# Nanobody variants against a RelE/StbE family toxin

The target is a type II toxin-antitoxin system mRNA interferase toxin of the RelE/StbE family, from Spirochaetota.

Target sequence: MTVKKYKINIYPSAEKDLLEIKEYFVNKLKTSPNNLFQKFYDSLDLLEFNPTIHSLVKDTYLNQLGYRMYPIDNFLVFYVIVNDEIQIHRFLYGKRDYLLIL

Starting nanobody, numbered sequentially along the chain: QVQLVESGGGLVQAGGSLRLSCAASESISSFRSIGWFRQAPGPEREFVATIIILVDSTYYRNSVKGRFTISRDNAKNTVYLQMNNMKPEDTAVYYCAAAKETGIPTEDDYDYWGQGTQVTVSS

Structure prediction before any mutation:
């Protein structure tokens, strides 16, 4: 059993993604993104102690960069592990071509 | 220097309600997150609830979801924790805490802390 706790670092790119999602829910869907964001923040608690729980992205380039991804509802979280830090790079609607955006 | 001052603690019977206030010495909008932690006798502080300022969203410890509500009044530079249907397990010193660098609800990332206010829930 590992007790190592990794530091979570939400990158500015992922913060921008969160803001865009909030604006979409509030302005277009007329509903709150709080349930989605609750799930997102809950997922970070799990990563702190299990950073490799999610698979590496299958694309060769992103794989070699160490990108891992996992779904939350219709969205995908993209992160890398660098030393003792988990870097959250993007939080994207799952039907977007993330190879063009990353 | 950022100062956070809690108030509203006290004794309440199980099933009762209590509202905590945290007055900040500067605008709530200047933080990345601001919220509440608690410490019962013995173990480490545990996260309770926070407001994530960038996206104006709230995040809760699972054991308090549906019972506790965090809110803010920007004009008063104050954050509130409404605690309903309280249980003896909620007995703790409650701390207001704020972060300027990150919005993650992890104790290590909160730089500013109040002195704490005691909440006791009798059975």
């Amino acid at each position: 059993m590992t007790v190592k706790k990794y530091k979570i670092n939400i990158y500015p790119s992922a913060e921008k993604d969160l803001l865009e999602i909030k604006e979409y829910f509030v302005n277009k869907l007329k509903t709150s993104p709080n349930n989605l964001f609750q799930k997102f923040y809950d997922s970070l608690d799990l990563l702190e102690f299990n950073p490799t729980i999610h698979s590496l992205v299958k694309d060769t380039y992103l794989n070699q960069l160490g990108y891992r991804m996992y779904p939350i509802d219709n969205f995908l979280v993209f992160y890398v592990i660098v030393n003792d830090e988990i870097q959250i790079h993007r939080f994207l609607y799952g039907k977007r071509d993330y190879l063009l955006i990353l | 220097q950022v100062q956070l001052v809690e108030s509203g603690g006290g004794l309440v019977q199980a099933g009762g309600s209590l509202r905590l206030s945290c007055a900040a010495s500067e605008s709530i909008s200047s933080f990345r997150s601001i919220g509440w932690f608690r410490q019962a006798p013995g173990p480490e502080r545990e996260f309770v609830a926070t407001i994530i300022i960038l996206v104006d969203s709230t995040y809760y410890r699972n054991s308090v979801k549906g019972r506790f509500t965090i809110s803010r009044d920007n004009a008063k530079n104050t954050v509130y924790l409404q605690m309903n249907n309280m249980k003896p397990e909620d007995t703790a010193v409650y701390y207001c805490a704020a972060a300027k660098e990150t919005g993650i609800p992890t104790e290590d990332d909160y730089d500013y802390w109040g002195q704490g206010t005691q909440v006791t829930v009798s059975s």

All structures and binding changes described here are computational predictions, not experimental observations.

## CDR2 and the target helices

The first mutant carries p.Val55Trp in the binder's CDR2, where valine packs against the target's helical residues Leu18 and Phe37. The result is a large predicted loss, and the starting design remains the current lead. No reliable bound arrangement emerges, probably because the indole ring is too bulky for a space that suits valine.

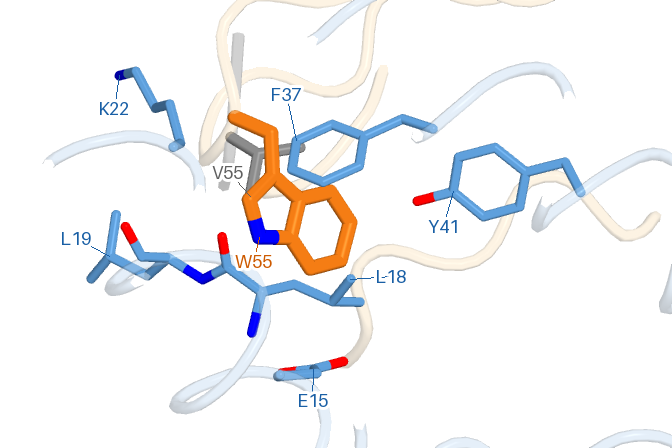
Close-up of p.Val55Trp near target Leu18 and Phe37, with the old side chain in gray, the new one in orange and target residues in blue. Each close-up shows one of several predicted models, with close polar atoms joined by dashes; the description keeps to bonds found in a majority of the models.

The next mutant combines p.Asp56Tyr and p.Ser57Trp in CDR2. Asp56 only grazes target Lys22 and Asn34, and Ser57 lightly brushes target Asn34, Phe37 and Tyr41. The pair ranks far lower and is dropped. Its placement on the target is uncertain; the aromatic rings may crowd the loop, but neither can be blamed individually.

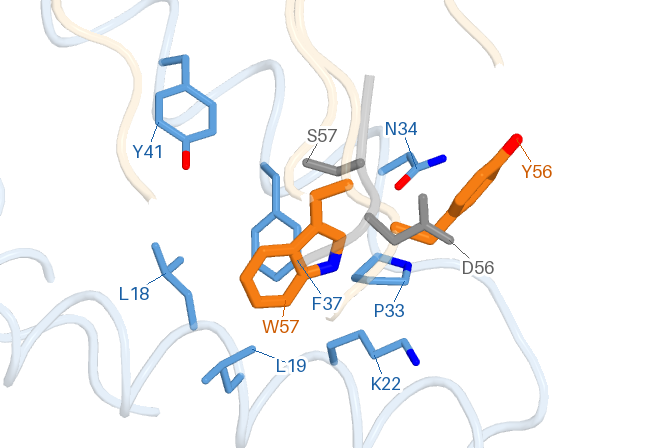
Replacements p.Asp56Tyr and p.Ser57Trp with target Lys22, Asn34, Phe37 and Tyr41.

## CDR3, CDR1 and the target's N-terminal region

In CDR3, p.Ile104Glu replaces a side chain that rests on Ile8 and Ile10 of a target strand. It is computed to be strongly unfavorable and is not kept. The mutant has no dependable docked position, consistent with the cost of pressing a carboxylate against a hydrophobic surface.

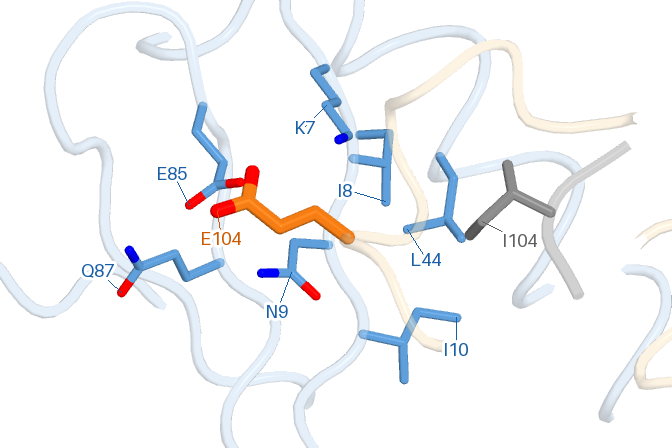
Replacement p.Ile104Glu, laid onto the earlier design's pose, with target Ile8, Ile10 and Leu44.

The CDR1 replacement p.Arg32Gly removes an arginine that forms a salt bridge with target Glu15. This mutant ranks lower, leaving the lead unchanged. Its binding geometry is unresolved, but glycine cannot pair with the acid and may also loosen the loop.

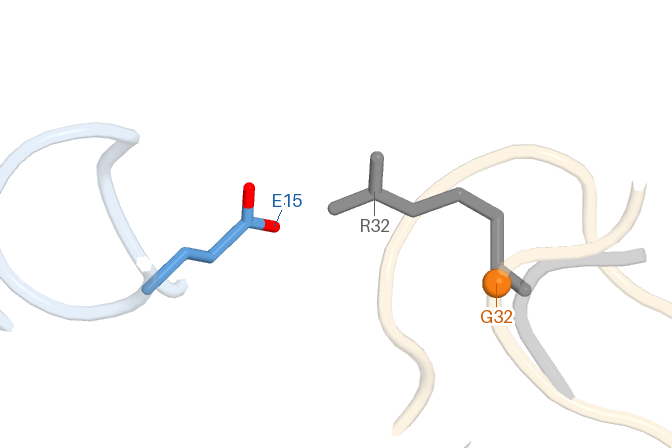
Replacement p.Arg32Gly with target Glu15.

With p.Asp109Asn, a CDR3 aspartate in marginal contact with target Lys7 becomes a neutral amide. A predicted gain makes this the current lead. Asn109 itself has no persistent partner. Elsewhere, binder Ser57 gains a hydrogen bond to target Asn34, and binder Thr102 hydrogen-bonds to target Glu15 and packs on target Ile10, which binder Ile104 releases. The benefit appears indirect, perhaps because removing a charge lets CDR3 settle differently.

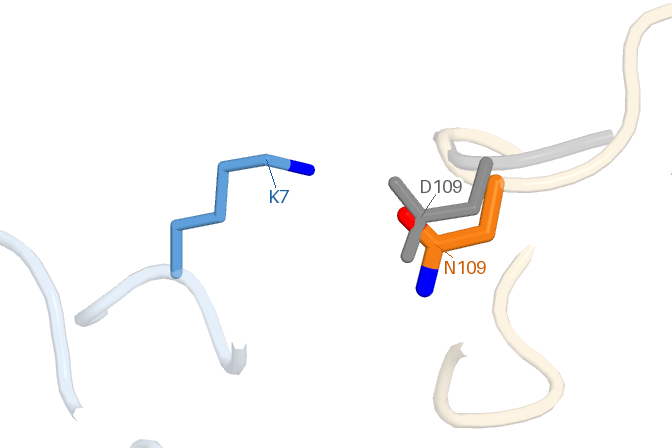
Replacement p.Asp109Asn with target Lys7.

## CDR2 around target Phe37, Glu15 and Tyr41

The following mutant pairs p.Ser57Thr with the reversion p.Asn109Asp. In the lead, Ser57 hydrogen-bonds to target Asn34 and lies against target Phe37, while Asn109 has no stable contact. The combination is computed to be unfavorable and is set aside. Thr57 retains only the Phe37 contact, Asp109 skims target Lys7 and Ile8, and binder Thr102 loses target Glu15. Undoing the earlier gain could explain this, so the threonine's own effect is unknown.

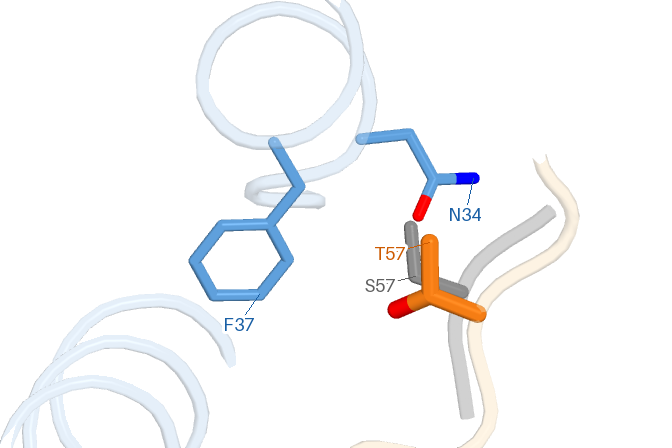
Replacement p.Ser57Thr with target Asn34 and Phe37.

At the binder's position 54, p.Leu54Asn replaces a leucine that packs on target Glu15. The outcome is a predicted loss, and leucine stays. Asn54 makes only glancing contact with target Glu15 and Leu19, suggesting that a small polar group covers this helix surface poorly.

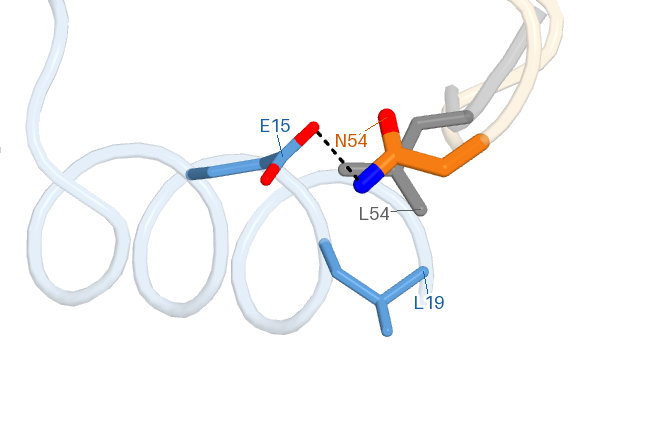
Replacement p.Leu54Asn with target Glu15 and Leu19.

Aromatic rings enter CDR2 with p.Ile52Phe and p.Leu54Tyr, where the old side chains lie against target Tyr41 and Glu15, respectively. This mutant ranks higher and becomes the current lead. Phe52 keeps the Tyr41 contact, while Tyr54 spans target Glu15 and Leu19. The backbone at binder Val55 and Asp56 now hydrogen-bonds to target Lys22, although binder Ser57 loses its bond to Asn34. Broader packing is a plausible cause, but this comparison cannot divide the credit.

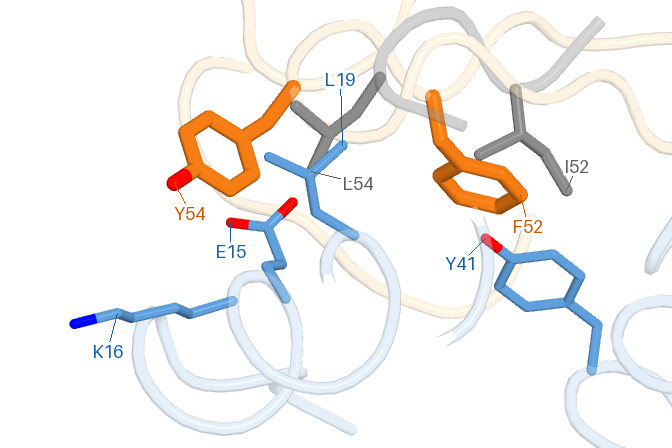
Replacements p.Ile52Phe and p.Leu54Tyr with target Glu15, Leu19 and Tyr41.

## CDR3 between the target strand and the acidic helix

The CDR3 replacement p.Thr106Asn alters a residue that sits loosely beside target Lys5 and Glu48. The ranking is essentially unchanged, so threonine is retained. Asn106 does form a hydrogen bond to Glu48, but that bond may do little more than replace interactions with water.

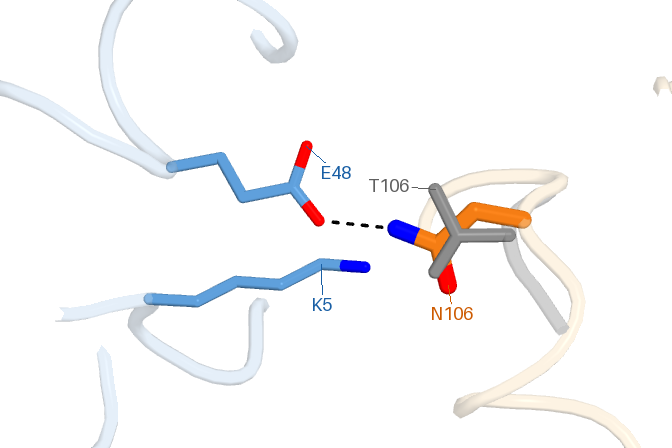
Replacement p.Thr106Asn with target Lys5 and Glu48.

Another CDR3 mutant combines p.Ala99Gly and p.Pro105Thr, at residues with no lasting target contact. It is computed to be favorable, and both replacements pass into the current lead. Gly99 remains out of contact, whereas Thr105 hydrogen-bonds to Asp45 and Glu48 on a target helix. Binder Glu101 also engages target Asn9, and binder Ile104 regains Ile10, while the salt bridge from binder Asp108 to target Lys5 disappears. Threonine supplies hydrogen-bond donors that proline lacks, though glycine could also help by reshaping the loop.

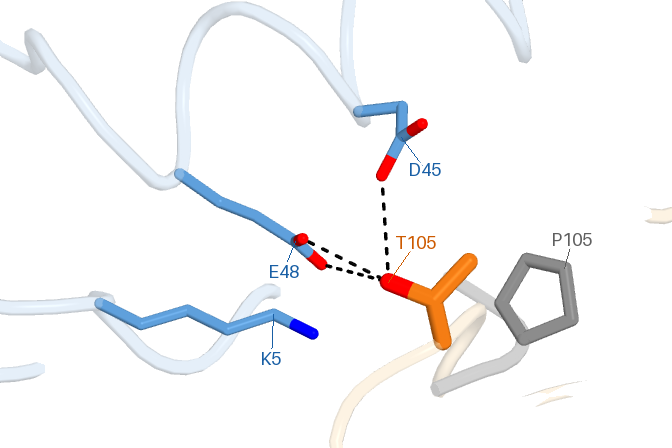
Replacement p.Pro105Thr with target Lys5, Asp45 and Glu48.

The replacement p.Ile104Leu changes the branching of a binder side chain that now touches target Ile8, Ile10 and Leu44. It gives a predicted gain and is adopted as the current lead. Leu104 keeps Ile8 and Leu44 and exchanges Ile10 for target Tyr41 and Asp45, while neighboring Thr105 adds a hydrogen bond to target Lys5. Leucine branches farther from the backbone, which likely fits the space between strand and helix better while preserving hydrophobic character.

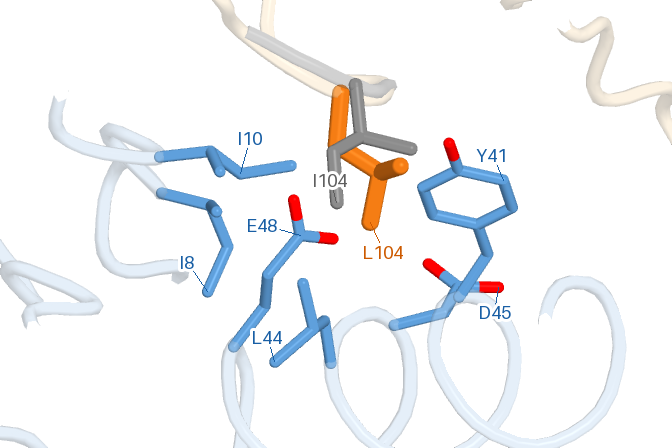
Replacement p.Ile104Leu with target Ile8, Ile10, Tyr41, Leu44 and Asp45.

The next mutant joins p.Thr102Val to p.Asn109Asp. Binder Thr102 shares a main-chain hydrogen bond with target Ile10, packs on Ile10 and Glu15, and hydrogen-bonds to Glu15. Binder Asn109 by now rests on target Lys7 and bonds to the backbone of Ile8. Together the replacements rank much lower, and neither is kept. Val102 preserves the packing without the hydrogen bonds, Asp109 lies near the like-charged target Glu48, and binder Glu101 loses target Asn9. Both lost polar contacts and repulsion may contribute.

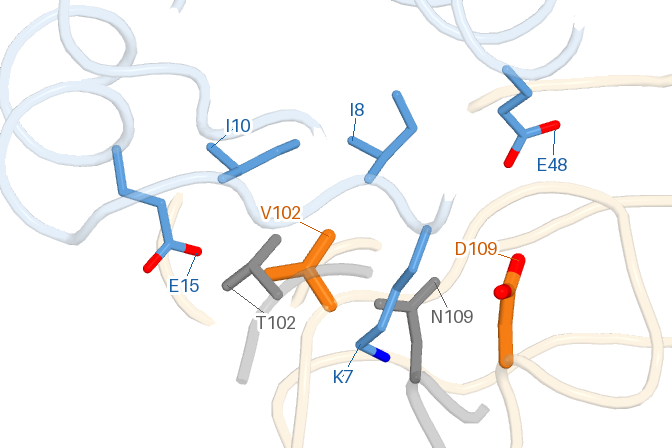
Replacements p.Thr102Val and p.Asn109Asp with target Lys7, Ile8, Ile10, Glu15 and Glu48.

## CDR2 and CDR3 across the helical face and adjoining strand

The reversion p.Tyr54Leu removes the CDR2 ring that covers target Glu15 and Leu19. It is computed to be about neutral, and the lead keeps tyrosine. Leu54 reaches the same residues, so a sizable side chain with nonpolar surface seems sufficient. This points to Phe52 as the likelier source of the earlier joint gain, although CDR3 has changed since then.

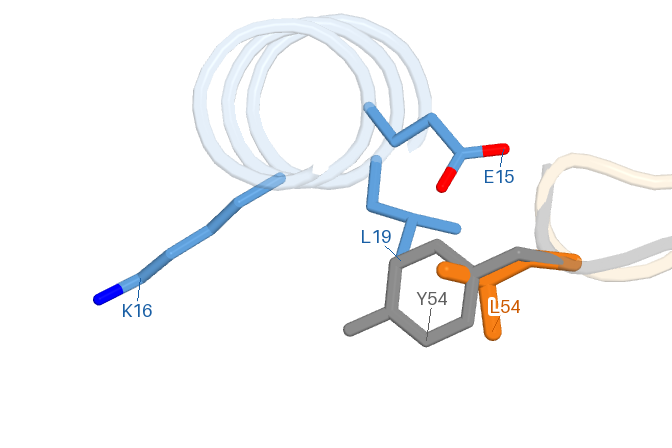
Replacement p.Tyr54Leu with target Glu15 and Leu19.

In CDR3, p.Thr105Pro restores proline where threonine hydrogen-bonds to target Lys5, Asp45 and Glu48. A large predicted loss follows, so threonine stays. Pro105 has no sustained contact, and the links from binder Glu101 to target Asn9 and from binder Lys65 to target Asp42 also vanish. Because Gly99 is still present, this mutant isolates the value of Thr105, probably reflecting its hydrogen bonds and a less constrained backbone.

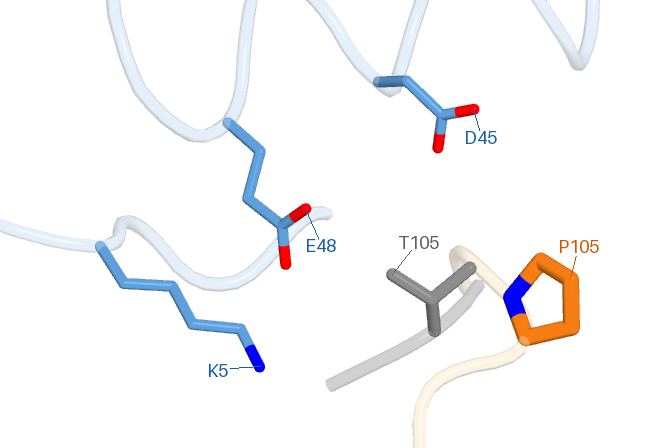
Replacement p.Thr105Pro with target Lys5, Asp45 and Glu48.

The replacement p.Thr102Lys puts a long, positive side chain at the binder position that holds target Ile10 and Glu15. The mutant ranks far lower and is discarded. Despite the nearby acid, Lys102 finds no steady partner, and adjacent Glu101 loses its hold on target Lys7 and Asn9. Lysine may be too long to let this stretch lie against the strand.

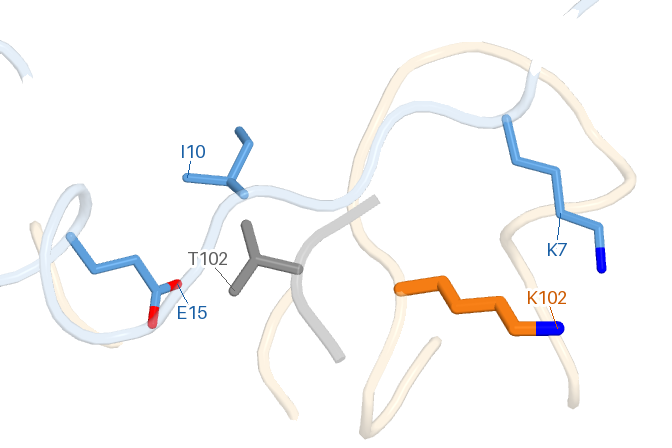
Replacement p.Thr102Lys with target Lys7, Ile10 and Glu15.

In CDR2, p.Phe52Arg exchanges the ring lying on target Tyr41 for a charged group. The change is computed to be unfavorable, and phenylalanine is retained. Arg52 still packs on Tyr41, while binder Thr105 loses its bond to target Lys5. The contacts do not clearly explain the result, though partly burying a charge may be costly.

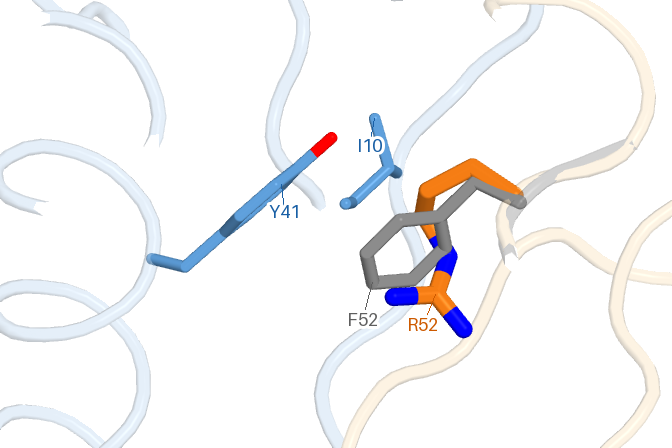
Replacement p.Phe52Arg with target Ile10 and Tyr41.

With p.Thr106Ile, a nonpolar side chain replaces a CDR3 threonine that, in this lead, packs on target Lys7 and hydrogen-bonds to Glu48. The predicted loss is large, and the lead stands. No trustworthy complex is obtained. Since asparagine was tolerated in an earlier background, this charged neighborhood probably calls for a polar group.

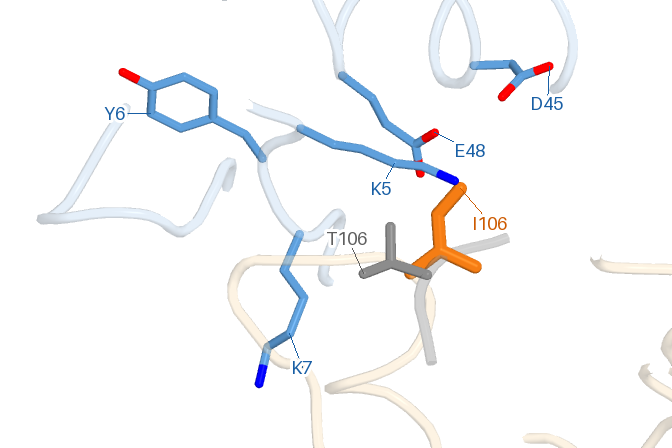
Replacement p.Thr106Ile, laid onto the earlier design's pose, with target Lys5, Lys7 and Glu48.

## The complete interface

The best design overall carries p.Ile52Phe, p.Leu54Tyr, p.Ala99Gly, p.Ile104Leu, p.Pro105Thr and p.Asp109Asn. It ranks far higher than the starting nanobody, and its interface is predicted with confidence.

Final sequence: QVQLVESGGGLVQAGGSLRLSCAASESISSFRSIGWFRQAPGPEREFVATIFIYVDSTYYRNSVKGRFTISRDNAKNTVYLQMNNMKPEDTAVYYCAAGKETGLTTEDNYDYWGQGTQVTVSS

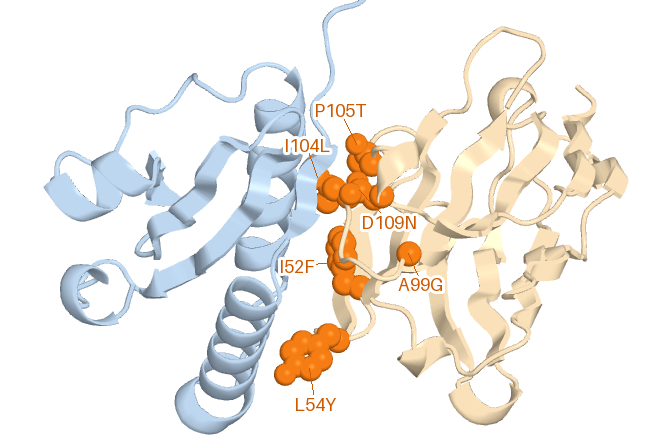
The whole final complex, with the target in pale blue, the binder in pale orange and side chains that differ from the start as orange spheres.

On the target's helices, the predictions favor nonpolar packing from CDR2: phenylalanine at binder position 52 against Tyr41, leucine or tyrosine at 54 over Glu15 and Leu19, and a compact valine at 55 against Leu18 and Phe37. They also favor keeping binder Arg32 paired with target Glu15. Binder Tyr59 and Lys65 engage target Asp42 in the model, but neither was varied.

In CDR3, the predictions favor leucine at 104, between target Ile8 and the helix bearing Tyr41 and Leu44, with small polar residues around it. Binder Thr102 holds target Ile10 and Glu15, Thr105 bonds to target Lys5, Asp45 and Glu48, and threonine or possibly asparagine at 106 meets target Glu48. Neutral asparagine is preferred to aspartate at 109, while the contribution of Gly99 remains untested on its own.

The predictions argue against tryptophan at binder position 55, paired large aromatics at 56 and 57, glycine at 32 and asparagine at 54. They likewise disfavor arginine at 52, lysine at 102, glutamate at 104, proline at 105 and isoleucine at 106.